# Side-chain replacements in a minibinder against a Streptomyces HU protein

The target was an HU family DNA-binding protein from Streptomyces: MDKSQLTEMTARRAADGPEGRQLTADDIGRILDVLFGTVEQAGTIAEALKARESVTLGSFGSFQAADGVATFRPGVALTEYLQEHTR

The starting design was an 83-residue, three-helix minibinder: SSSAELERELMRAFWEGFKQEFGEILYNILKLLGASDEFARQLVSAFKEAVDEVIESGEGGPENMPRAMEKIKERVVEVAREN

Predicted starting complex, target first:
């Protein structure tokens, strides 16, 4: 799953039924809950990891499940930032 | 550099990247769901400000992630309610 797929999947999962109404504060809360999950329901990222699919967000990094634990692997942009700030 | 300083810089780097990537993701979700450009940008601005507060607090470590995420959500929803 890449950034574009995460975006589209979250939008689909957060869409409110057959009525495309103006977004309310409750709608915004639902979008964020679908994107990041809640204690009661897995979000888009967690659902992908449960299906053994990694979530790759460009050069920032990726999320994956290893040994039943979600982990984050830094990408090139984050690695270069750290090299410049630890010298 | 000290171990504590390195850990702080690592968490700062993570949250800076998180802010940029998920700011863009949030914007695009809002646009797909019909938000005006003005409203979407206002919410993304609130999101980025909330992430900045996590960074400046020094409470962005892995053990604090659920609380940090809850604070970010509350800030964005609050701005949505006010507008």
């Amino acid at each position: 799953m890449d950034k574009s797929q995460l975006t589209e999947m979250t939008a689909r999962r957060a869409a409110d039924g057959p009525e495309g109404r103006q977004l309310t504060a409750d709608d915004i809360g639902r979008i964020l809950d679908v994107l990041f999950g809640t204690v009661e329901q897995a979000g888009t990222i967690a659902e992908a990891l449960k299906a053994r699919e990694s979530v790759t967000l460009g050069s920032f990094g990726s999320f994956q499940a290893a040994d039943g634990v979600a982990t984050f692997r830094p990408g090139v942009a984050l690695t270069e930032y750290l090299q410049e700030h630890t010298r | 550099s000290s171990s504590a300083e390195l850990e702080r810089e690592l968490m700062r780097a993570f949250w800076e990247g998180f802010k940029q990537e998920f700011g863009e993701i949030l914007y695009n979700i809002l646009k797909l769901l019909g938000a005006s450009d003005e409203f979407a940008r206002q919410l993304v601005s609130a999101f980025k400000e909330a992430v900045d507060e996590v960074i400046e607090s020094g409470e962005g470590g892995p053990e604090n992630m659920p609380r940090a995420m809850e604070k970010i959500k509350e800030r964005v929803v609050e701005v949505a309610r006010e507008n």

The site was largely hydrophobic. Binder helix 1 ran from the target's helical Tyr81 and Leu82, across strand residues Phe72, Phe60 and Leu57, to the helix bearing Lys3 and Ala11. Binder helices 2 and 3 covered the target helix carrying Ile28, Leu32, Asp33 and Phe36. All structures and effects on binding described here were computed rather than measured.

## F14W

With F14W on helix 1, predicted binding was essentially unchanged. Tryptophan lay against target Phe60 and Phe72 just as phenylalanine had, so the larger ring found no new partner, while binder Val77 lost touch with target Ile28. The starting design remained the running best.

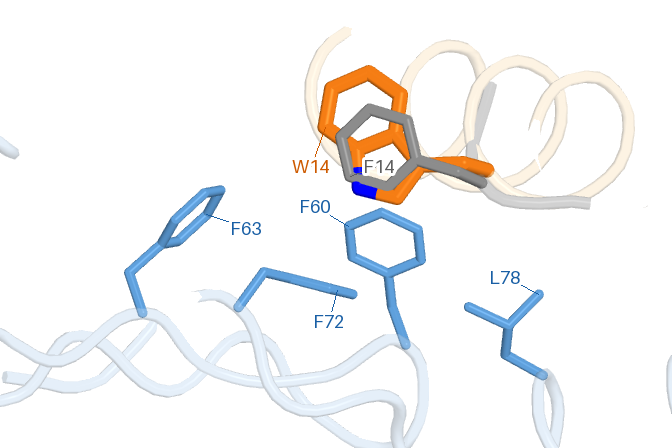
F14W near target Phe60, Phe63, Phe72 and Leu78, with the old side chain gray, the new one orange and target residues blue. Here and below, any dashes link polar atoms that lie close in one sampled model; the description keeps to bonds found in a majority of the models.

## F18Y, M69S and K73I

This variant was predicted to bind far worse and could not be placed reliably. Binder Phe18 and Met69 had both rested on target Phe36, while Lys73 had paired with target Asp33. Adding polar groups around the ring and removing the salt bridge could each have hurt.

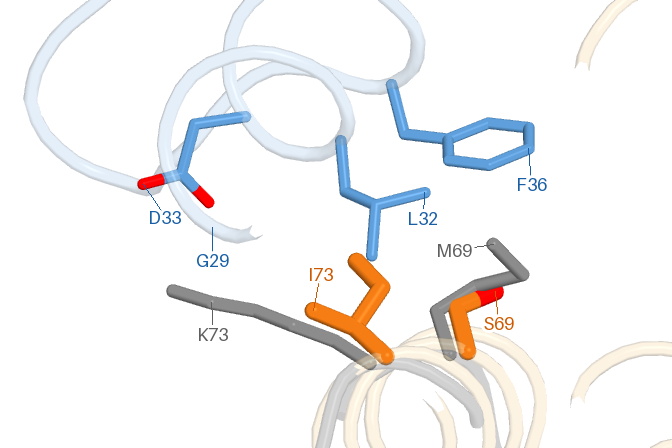
K73I and M69S overlaid on the earlier pose, with target Gly29, Leu32, Asp33 and Phe36.

## F18I, E24D and L26I

The modelled interface deteriorated sharply with these helix 1 replacements, leaving no dependable pose. Isoleucine removed the ring that had met target Phe36, and aspartate shortened the reach toward target Lys3. Binder Leu26 had only grazed the target, but the new β-branched residues may have strained the helix.

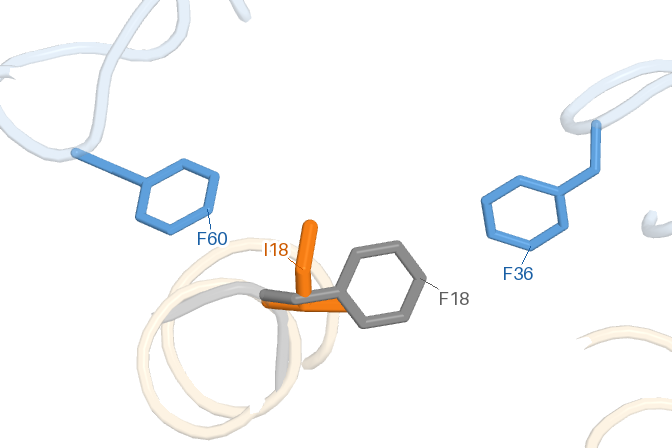
F18I overlaid on the earlier pose, with target Phe36 and Phe60.

## E21A, E24R and V77Y

The result was a much poorer predicted binder, with no settled position. Both binder glutamates had formed salt bridges with target Lys3, and arginine could have brought repulsion instead. Tyrosine may also have been too bulky where binder Val77 had met target Ile28.

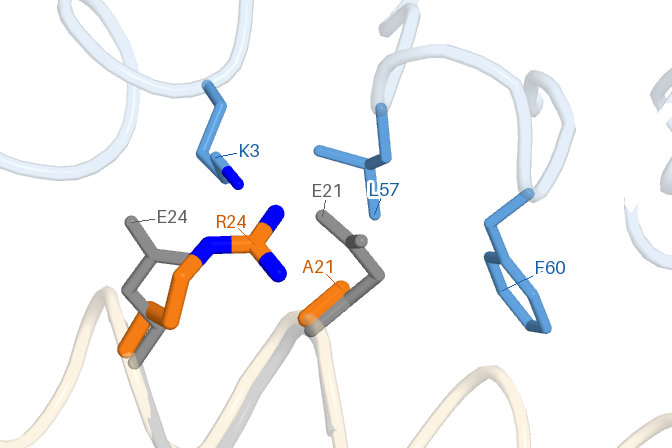
E21A and E24R overlaid on the earlier pose, with target Lys3, Leu57 and Phe60.

## R12V, L33Y and K73E

Here the modelled interaction became far weaker and the pose uncertain. Binder Arg12 had been peripheral, but Leu33 had nestled among target Ala11, Ala15, Leu23 and Ile31, perhaps too tight a space for tyrosine. K73E also put an acid where the partner of target Asp33 had been.

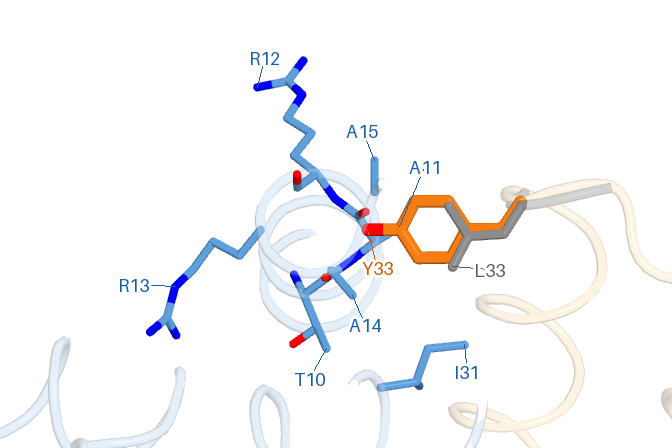
L33Y overlaid on the earlier pose, with target Thr10 through Ala15 and Ile31.

## E21Y and I29V

Predicted binding fell steeply with this pair, and no reliable complex emerged. Tyrosine exchanged a flexible partner of target Lys3 for a rigid ring, while valine trimmed the side chain covering target Thr7, Thr10 and Ala11. Crowding or lost packing could have been responsible.

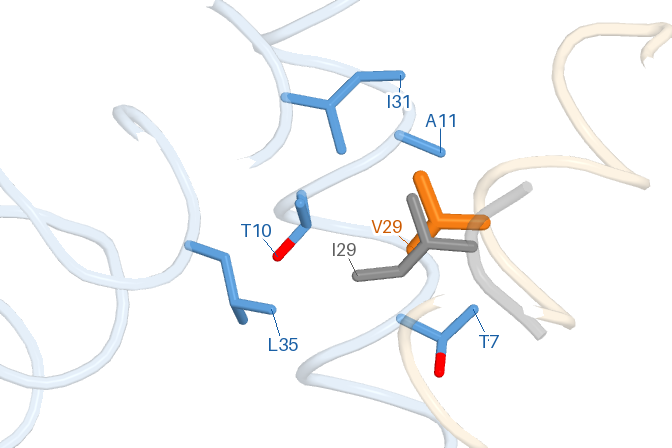
I29V with target Thr7, Thr10, Ala11, Ile31 and Leu35.

## E21M

E21M improved the modelled interface and became the running best. Glutamate had bridged to target Lys3 and touched Phe60. Methionine gave up the salt bridge but lay against Lys3, Leu57 and Phe60, suggesting that flexible nonpolar packing was worth more here than charge. Elsewhere, binder Phe18 reached target Phe60, Phe47 met target Phe36, and Glu9 met target Thr86.

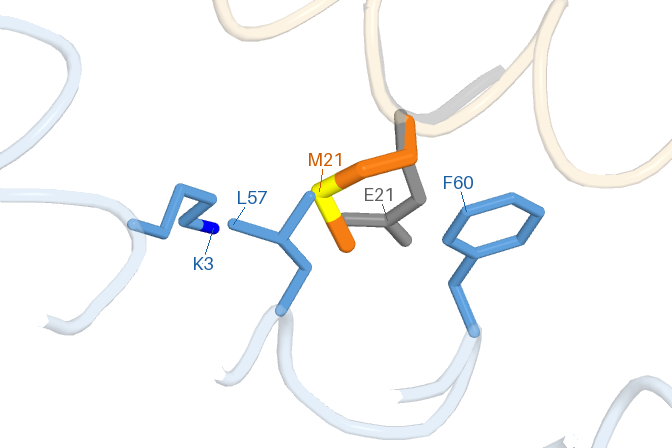
E21M with target Lys3, Leu57 and Phe60.

## L10F, N28D and E63P

This variant was predicted to bind better, and all three replacements were carried forward. On helix 1, Phe10 kept leucine's contact with target Leu82 and added Pro74, a natural partner for an aromatic ring. Binder Asp28 only brushed target Lys3 and Thr7, and Pro63 made no lasting contact. Binder Lys73 gained a hydrogen bond to the target Gly37 backbone but left Gly29, and Ala13 left target Leu78. The ring was a plausible contributor, though it was not tested alone.

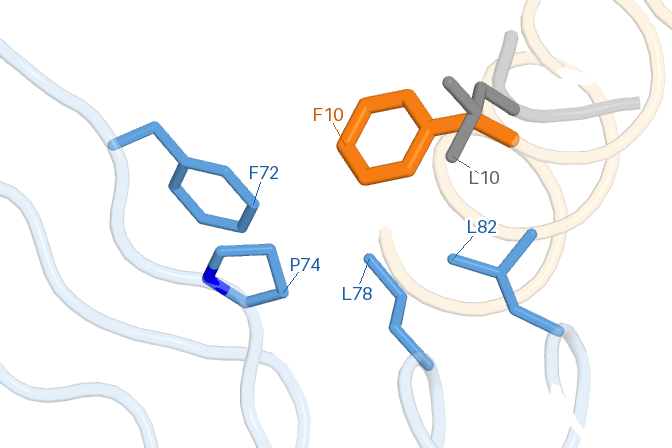
L10F with target Phe72, Pro74, Leu78 and Leu82.

## F10L and M21E

Restoring both original residues weakened the modelled interaction. Leu10 no longer reached target Pro74, and Glu21 regained its salt bridge to target Lys3 but lost Leu57. At target Phe36, binder Lys73 came into contact as Phe47 withdrew. This again pointed to the value of nonpolar coverage, and the running best kept Phe10 and Met21.

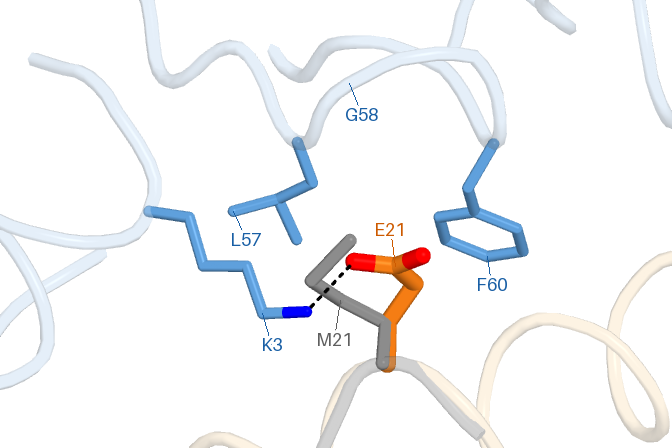
M21E with target Lys3, Leu57, Gly58 and Phe60.

## F14Y and E82Q

The pair gave a better predicted binder and became the running best. Tyr14 met the same target rings as before, Phe60 and Phe72, while binder position 82 on helix 3 made no persistent contact with either side chain. The contacts did not explain the gain.

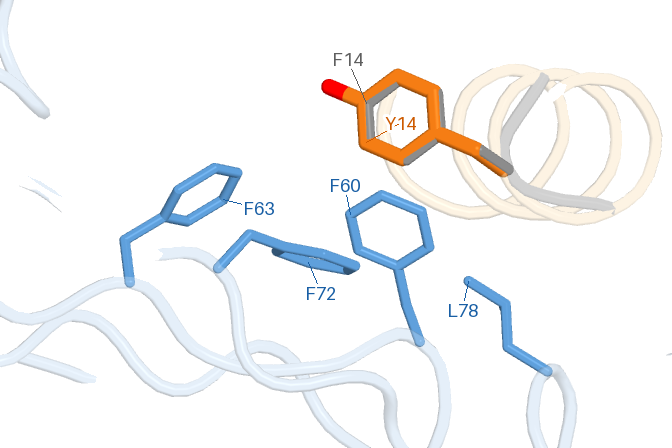
F14Y with target Phe60, Phe63, Phe72 and Leu78.

## I29L, L32N and V77P

The modelled interface deteriorated severely, and the binder could not be positioned with confidence. Binder Ile29 and Leu32 had covered the target helix around Ala11, so the replacements reshaped one contact and made the other polar. Proline probably also disturbed helix 3 opposite target Ile28.

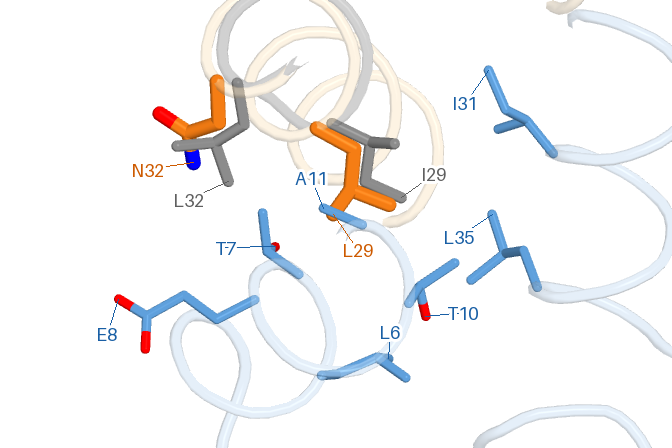
I29L and L32N overlaid on the earlier pose, with target Leu6, Thr7, Glu8, Thr10, Ala11, Ile31 and Leu35.

## A13V, L43F and A80L

These enlargements were predicted to bind far worse. Val13 added target Leu78 to its Tyr81 contact and Phe43 added target Leu32 to Ile28, but Leu80 lost target Ala25. Binder Ile25 and Ile29 slipped off target Leu35, and Leu33 off Leu23, while other residues picked up those partners. The extra bulk seemed to shift a close fit.

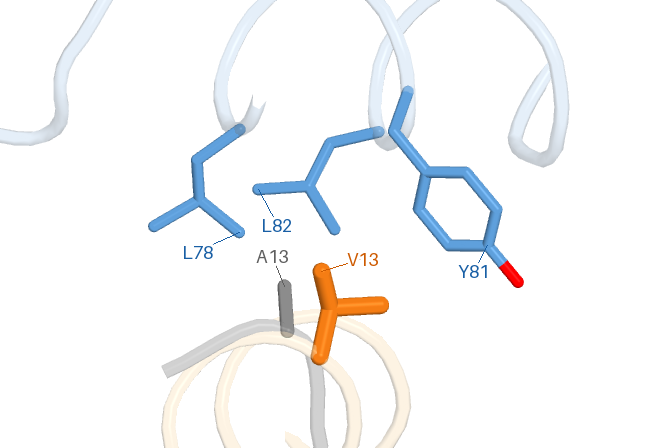
A13V with target Leu78, Tyr81 and Leu82.

## K73A

K73A alone produced a far poorer predicted binder without a trustworthy pose. From helix 3, the lysine had lain along target Leu32, paired with Asp33 and hydrogen-bonded to the Gly37 backbone. Alanine lacked both the reach and the charge, which suggested an anchoring role and fitted the earlier variants containing K73I or K73E.

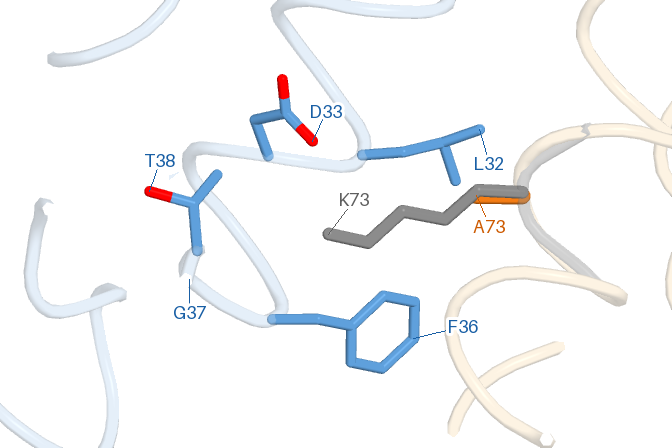
K73A overlaid on the earlier pose, with target Leu32, Asp33, Phe36, Gly37 and Thr38.

## I25H and M69I

The modelled interaction grew much weaker, with no well-defined placement. Binder Ile25 had sat against target Lys3 and Leu35, where a polar ring may have fitted poorly. Isoleucine at 69 may have lacked methionine's reach to target Phe36.

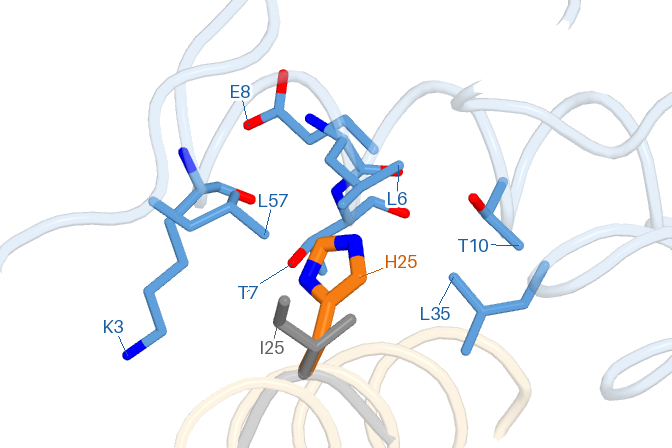
I25H overlaid on the earlier pose, with target Lys3, Leu6, Thr7, Glu8, Thr10, Leu35 and Leu57.

## L33I

L33I was predicted to bind worse. At the end of helix 1, isoleucine kept leucine's contacts with target Ala11, Leu23 and Ile31 but lost Ala15. The two side chains are isomers, so the position of the branch apparently mattered.

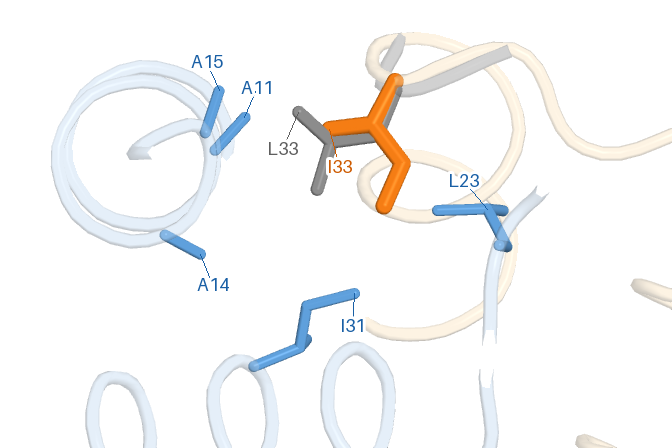
L33I with target Ala11, Ala14, Ala15, Leu23 and Ile31.

## F10A and Y14F

The modelled interface deteriorated with this pair. Ala10 lost target Pro74 and scarcely reached Leu82, whereas Phe14 still met target Phe60 and Phe72. Lost packing at position 10 was the visible change, although removing the hydroxyl at 14 may also have counted.

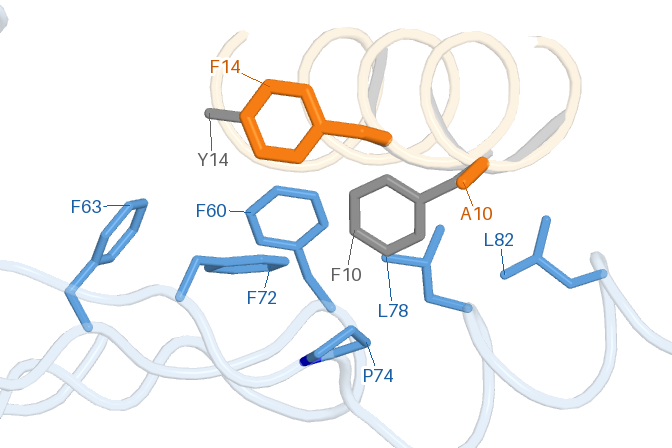
F10A and Y14F with target Phe60, Phe63, Phe72, Pro74, Leu78 and Leu82.

## The final design and what the target wants

The best design carried L10F, F14Y, E21M, N28D, E63P and E82Q, and was predicted to bind far better than the start, with a confidently modelled interface: SSSAELEREFMRAYWEGFKQMFGEILYDILKLLGASDEFARQLVSAFKEAVDEVIESGEGGPPNMPRAMEKIKERVVEVARQN

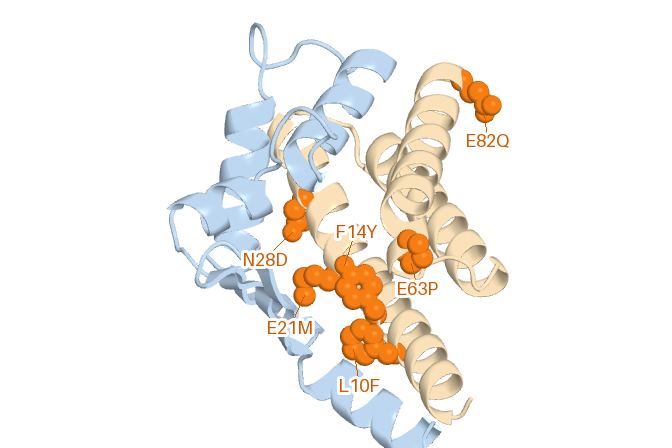
The final complex, with the target pale blue, the binder pale orange and side chains differing from the start as orange spheres.

The predictions favored a continuous nonpolar face on binder helix 1. It had aromatic rings at 10, against target Pro74 and Leu82, and at 14, against target Phe60 and Phe72, with Phe18 and Phe22 meeting target Phe36. Flexible methionine suited position 21, and leucine suited 33 better than isoleucine. On helix 3, position 73 called for a long, positive side chain such as lysine, able to reach target Asp33 and the Gly37 backbone. Single replacements supported the choices at 21, 33 and 73; the others rested on contacts or combined replacements.

The predictions argued against shortening binder Lys73 or Phe10, introducing polar side chains at 25, 32 or 69, placing proline at 77, and enlarging 13, 43 and 80 together, though most of these came only in combinations. Fitting the target's hydrophobic surface appeared to matter more than adding bulk.